Student: The target is diaminopimelate epimerase from Aerococcaceae, possibly just one domain: MPTQYTYTVEPHHSAAVIGSGGLDVLSTPMLIAYMENAAYLTCQEQLDDTQSTVGAQFSIQHLAPSAIQDTITVIIDYIRHEARQYYFELSAHDSNGKIATANHTRVVINKDKFMARIKT

The starting design is a nanobody, numbered sequentially along its chain: QVQLQESGGGLVQAGGSLRLSCAASGRTSSIYAMGWFRQAPGKEREFVAAIILSNGQTNYADSVKGRFTISRDNAKNTVYLQMNSLKPEDTAVYYCAAIGFGPGGLLYAYWGQGTQVTVSS

Folding the sequences together gives this model.
């Protein structure tokens, strides 16, 4: 069951616009956001509305640049659910091939309890 | 909802200057960056300049470096684009953008209606 998600590289996702670099290409932070969004959505399919997940770890190898307006496909290559944690291996591809690999950990939380702790 | 109001466009001779303004209103506390894009007839919308609101970092397209300056008013949610040494190639509709976080953690852009800049030779 290949789970994958697609994203369009919007003009405001560039390194030049978000300030992570000077070039008008897909920024690494926005590529991370696509990949984390994919992992988050995958987790939410398995959880009820009282629960969510928060990111606890992310490592990425950003292997190639992508042009504005290109399509990014994020693939869930591996997922393991252990206790309150989800472990992911992710890859990303643009129209020219693989552009990234990543490892990511998400922690299951109760939404109300989590938000209450931040606001004290 | 963020609303953007651009002003300052117009007709100018090559070598001249214009100053564009963009005022943001509404839910402005979540805006991360503001910037300017432009679109000439028959072309894709292209990046011109951006400023990060928290630290003032700026970036420019190579085609405008040294001629254009983006700045902000610290007391207002307003950014400016000072355009000097204008060339006919700068003729376009200029769009202000406000960039914030949208649903799912992805960046979302609010766009202004655009203001026409026309540079005659």

How does it sit?

Tutor: The structures and affinity shifts here are computed, with no measurement to confirm them. The binder's Y32 in CDR1, and Q57 and N59 in CDR2, hydrogen-bond to the target backbone at I18, G19 and A16, respectively. Framework residues F37 and F47 cover target P11, A16 and V17. In CDR3, L106 and L107 lie against a largely hydrophobic patch that includes target I18, M30 and Y34.

Student: What happens with A33G/L107N?

Tutor: Predicted affinity is far lower, with no reliable pose. Binder A33 only grazes target V17, but L107 rests on target I18 and M30, with backbone hydrogen bonds to H12 and H13. Polar asparagine probably suits that greasy surface poorly, though glycine could also loosen CDR1.

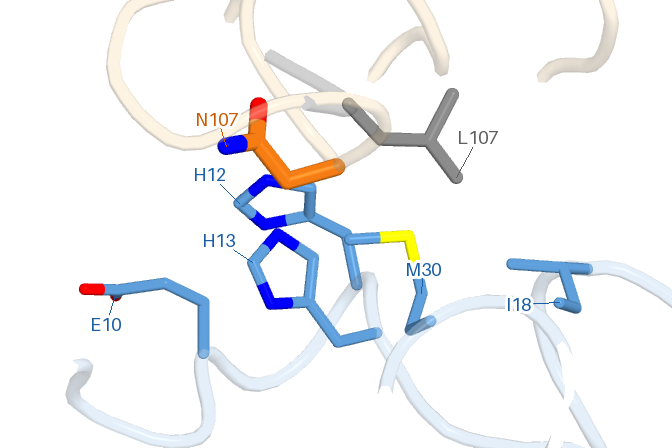
L107N, overlaid on the earlier pose near target H12, H13, I18 and M30, with the old side chain gray, the new one orange and target residues blue. Each close-up shows one of several predicted models, with close polar atoms joined by dashes; the description keeps to bonds found in a majority of the models.

Student: And F101P/L106I, both in CDR3?

Tutor: Predicted affinity rises, making this the running best. Isoleucine keeps leucine's contacts with target Y7, M30, A33 and Y34 and adds N37. Position 101 has no lasting contact either way. A better fit or a proline-stiffened loop could be responsible.

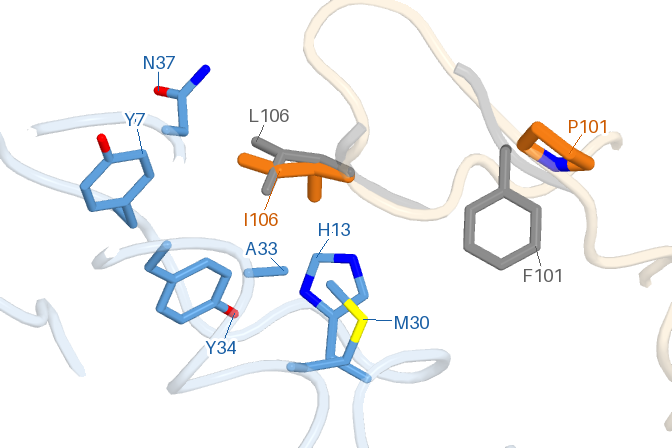
F101P/L106I, with target Y7, M30, A33, Y34 and N37.

Student: What does L107F/Y108E do?

Tutor: It gives higher predicted affinity, and both changes carry forward. F107 retains the backbone bonds and the packing on target I18 and M30, while position 108 still just brushes target H12. The ring may fill the space better, but the unchanged contacts leave the cause open.

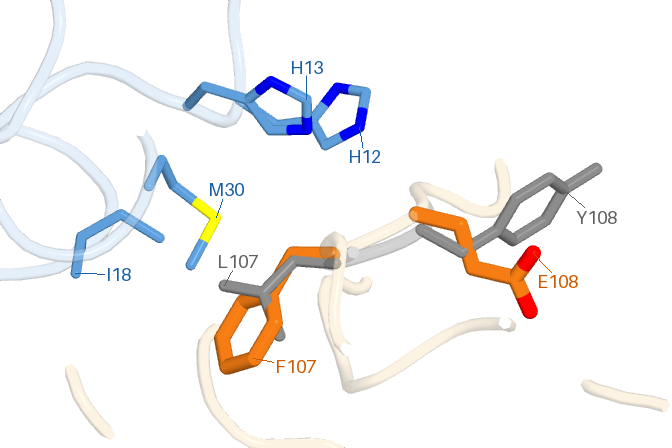
L107F/Y108E, with target H12, H13, I18 and M30.

Student: How about A33L/G105N?

Tutor: Predicted affinity falls far below the running best, and the pose becomes uncertain. Binder A33 skims target V17, and binder G105 skims target A33. Both are tiny, so either replacement might crowd the interface or distort its loop.

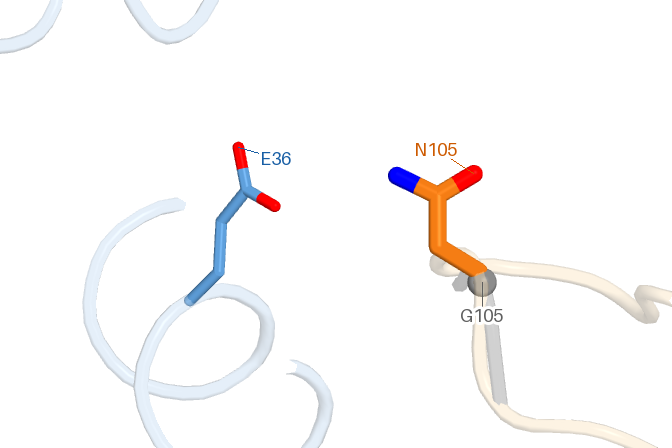
G105N, with target E36.

Student: And Y32V/N59S?

Tutor: This candidate has much lower predicted affinity and no dependable pose. Y32 packs against target I18 and bonds to its backbone, while N59 bonds to the target backbone at A16 and G21. Valine has no hydroxyl and serine is shorter, so both anchors may be lost.

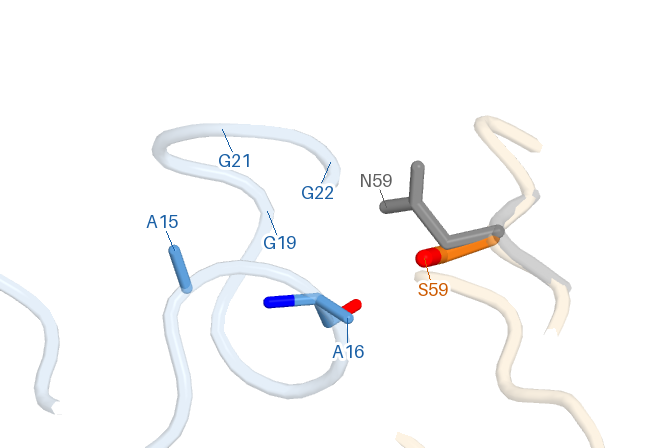
N59S, overlaid on the earlier pose near target A16, G19 and G21.

Student: What about G104A/G105I, in CDR3?

Tutor: Predicted affinity drops steeply. The glycines lightly touch target A33 and, for G104, N37. Afterward, A104 grazes N37 and I105 presses on target E36. Putting a greasy side chain against a charged one may be costly, as may losing glycine's backbone freedom.

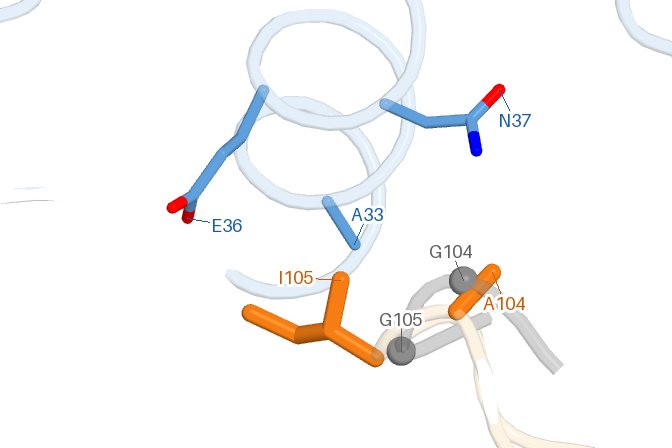
G104A/G105I, with target A33, E36 and N37.

Student: How does I106S/A109V fare?

Tutor: Its predicted affinity is far lower, and no trustworthy pose emerges. Small, polar serine probably cannot replace isoleucine against target Y7, A33, Y34 and N37. Valine might also be too bulky where binder A109 meets target H12.

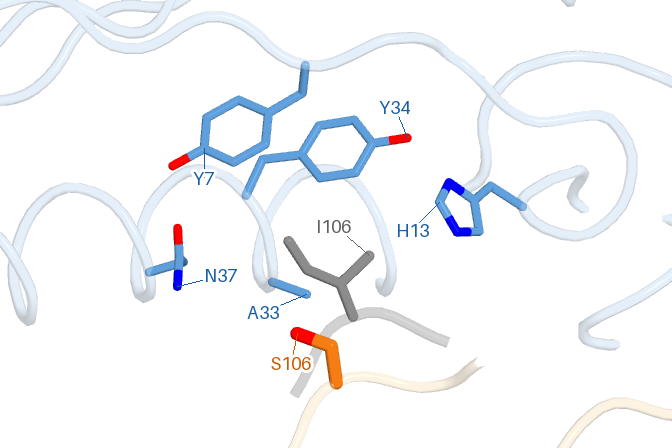
I106S, overlaid on the earlier pose near target Y7, A33, Y34 and N37.

Student: And I99M/E108D?

Tutor: The result is a large fall in predicted affinity, without a settled pose. Binder I99 sits against target H12 and V17, whereas E108 hardly reaches H12. Flexible methionine may fit less snugly than branched isoleucine, but the shorter aspartate could contribute too.

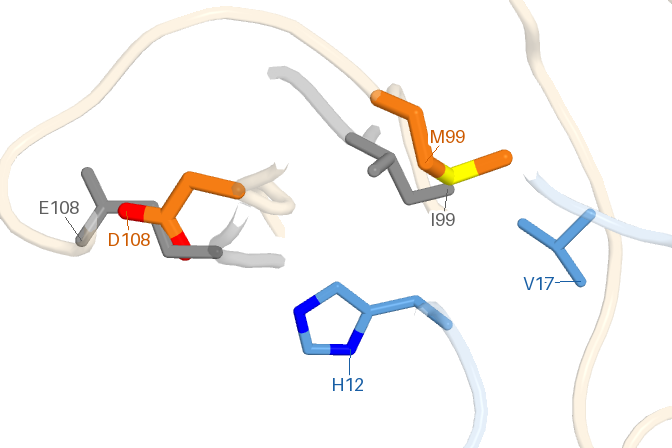
I99M/E108D, with target H12 and V17.

Student: What does G104N do alone?

Tutor: Predicted affinity is higher, so it joins the running best. Glycine grazes target A33 and N37, asparagine grazes only N37, and binder Q57 stops packing on target G19. An amide is a plausible neighbor for N37, but these contacts do not explain the gain.

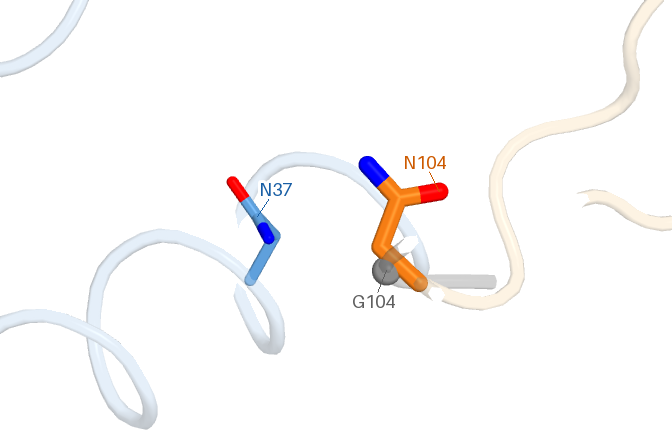
G104N, with target N37.

Student: And A50P, in CDR2?

Tutor: Predicted affinity is about the same, so the running best stands. Proline lies on target V17, as alanine does. Binder F37 gains contact with V17, while binder I99 loses it and N59 stops packing on target A16, perhaps an even trade.

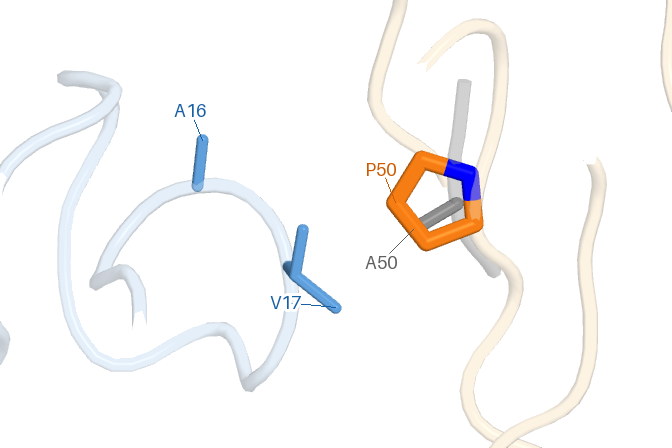
A50P, with target A16 and V17.

Student: What comes of Y32D/I52V?

Tutor: Predicted affinity goes down. Aspartate keeps neither tyrosine's bond to target I18 nor its packing there. In CDR2, I52 rests on target G19, but the smaller valine only brushes V17, I18 and G19. Binder Q57 regains its G19 packing, apparently without compensating.

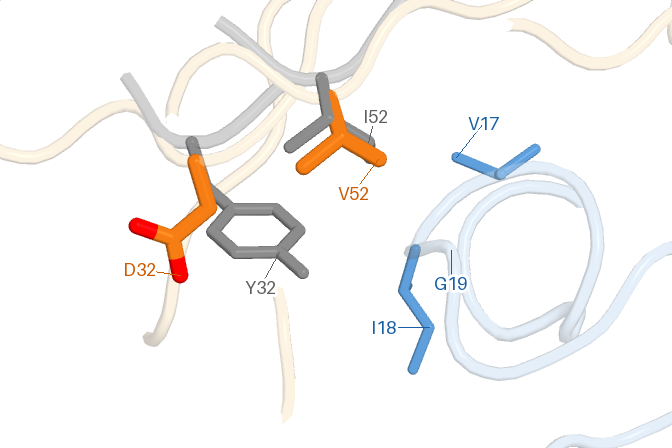
Y32D/I52V, with target V17, I18 and G19.

Student: And Y32N?

Tutor: It lowers predicted affinity. Asparagine scarcely reaches target I18, and the hydrogen bond disappears. Binder I52 picks up I18, while A50 loses target V17. As a lone change, it suggests that polarity cannot substitute for tyrosine's reach and ring.

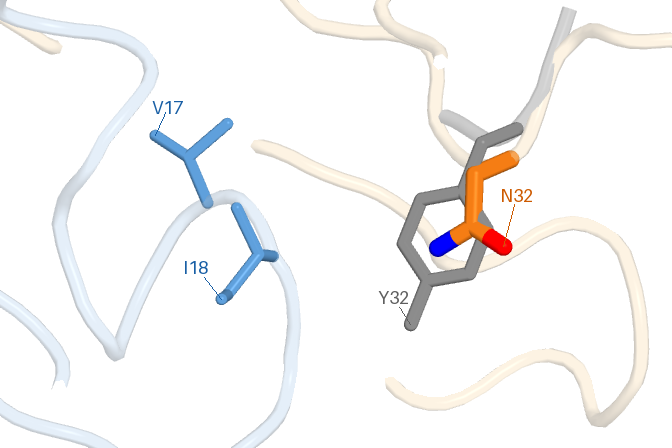
Y32N, with target V17 and I18.

Student: How about A50P/G100T?

Tutor: Predicted affinity is higher, and this becomes the running best. The contacts shift just as with A50P alone, and neither glycine nor threonine at 100 holds a steady target contact. Since A50P alone makes little difference, G100T appears to help, at least alongside proline, perhaps by steadying CDR3.

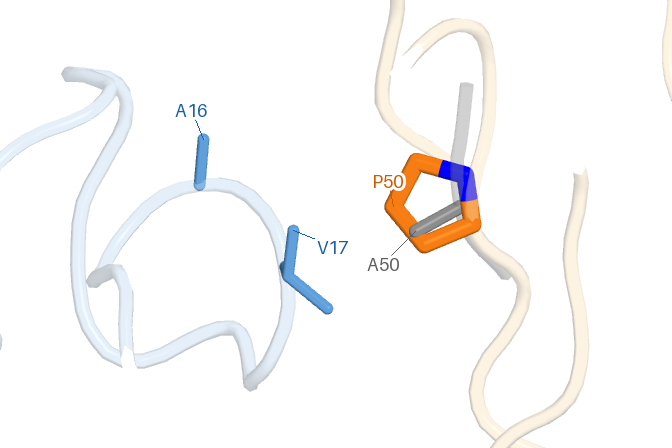
A50P, with target A16 and V17.

Student: What about Q57N/F107L?

Tutor: This pair has lower predicted affinity. The shorter asparagine loses glutamine's bond to the target's G19 backbone. Leucine keeps phenylalanine's target partners, and binder I52 gains target I18. The missing bond is a plausible cause, though the smaller side chain at 107 may also matter.

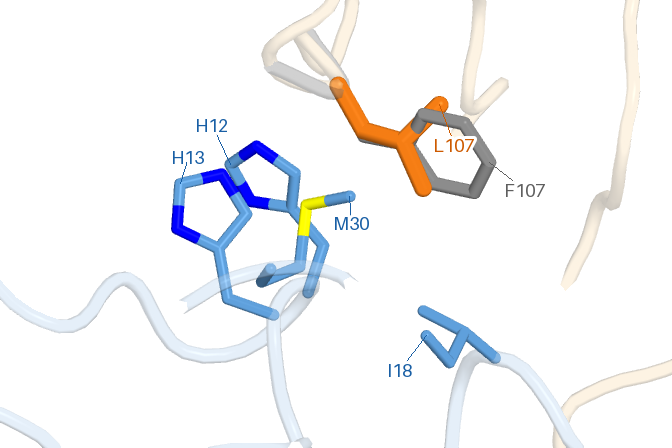
F107L, with target H12, H13, I18 and M30.

Student: And Y32D/N59S?

Tutor: Predicted affinity is much lower, with no convincing pose. Y32 and N59 bond to the target backbone at I18 and A16, and the shorter replacements probably reach neither. Both candidates that change these positions together fare very poorly, though N59S is never seen alone.

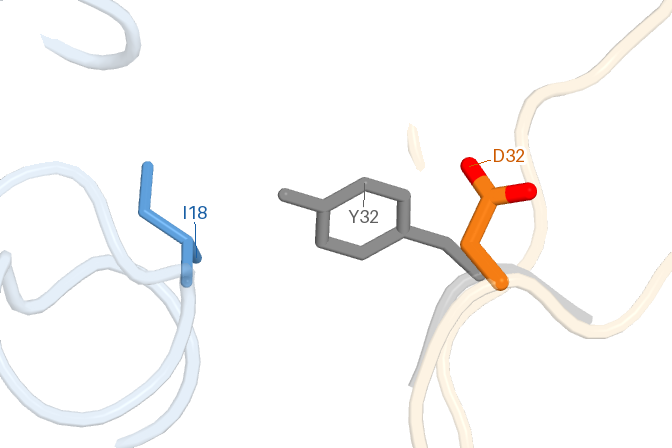
Y32D, overlaid on the earlier pose near target I18.

Student: Which design is best overall?

Tutor: The one carrying A50P/G100T/F101P/G104N/L106I/L107F/Y108E. Its predicted affinity is far higher than the starting design's, and its interface is modelled with confidence: QVQLQESGGGLVQAGGSLRLSCAASGRTSSIYAMGWFRQAPGKEREFVAPIILSNGQTNYADSVKGRFTISRDNAKNTVYLQMNSLKPEDTAVYYCAAITPGPNGIFEAYWGQGTQVTVSS

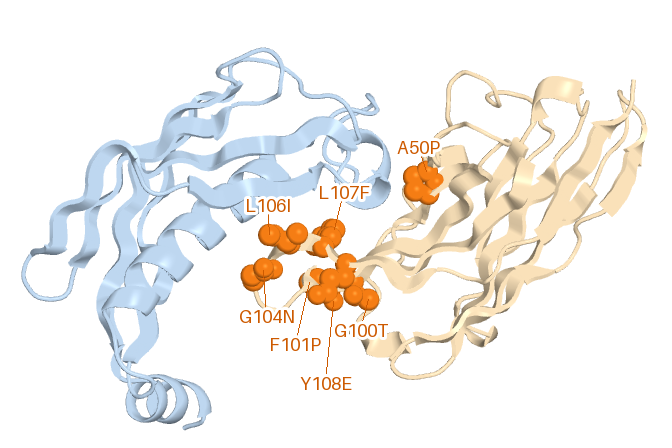
The whole final complex, with the target pale blue, the binder pale orange and side chains that differ from the start as orange spheres.

Student: So what does this target want from a binder?

Tutor: The predictions favor side chains long enough to hydrogen-bond to its backbone at I18, G19 and A16: the binder's Y32, Q57 and N59. Tyrosine, which also covers I18, has the most direct support.

They also favor hydrophobic CDR3 residues, with I106 against target Y7, A33, Y34 and N37, and F107 against I18 and M30 while its backbone bonds to H12 and H13. Binder I99 and A109 meet target H12, and F37, F47 and P50 surround target V17. Asparagine at binder 104 is preferred to glycine, and threonine at 100 seems useful despite making no steady contact.

They argue against shortening the hydrogen-bonding side chains, putting small polar residues at binder 106 or 107, and enlarging binder A33 or G105. Most of those warnings come from paired changes, so each position's share remains uncertain.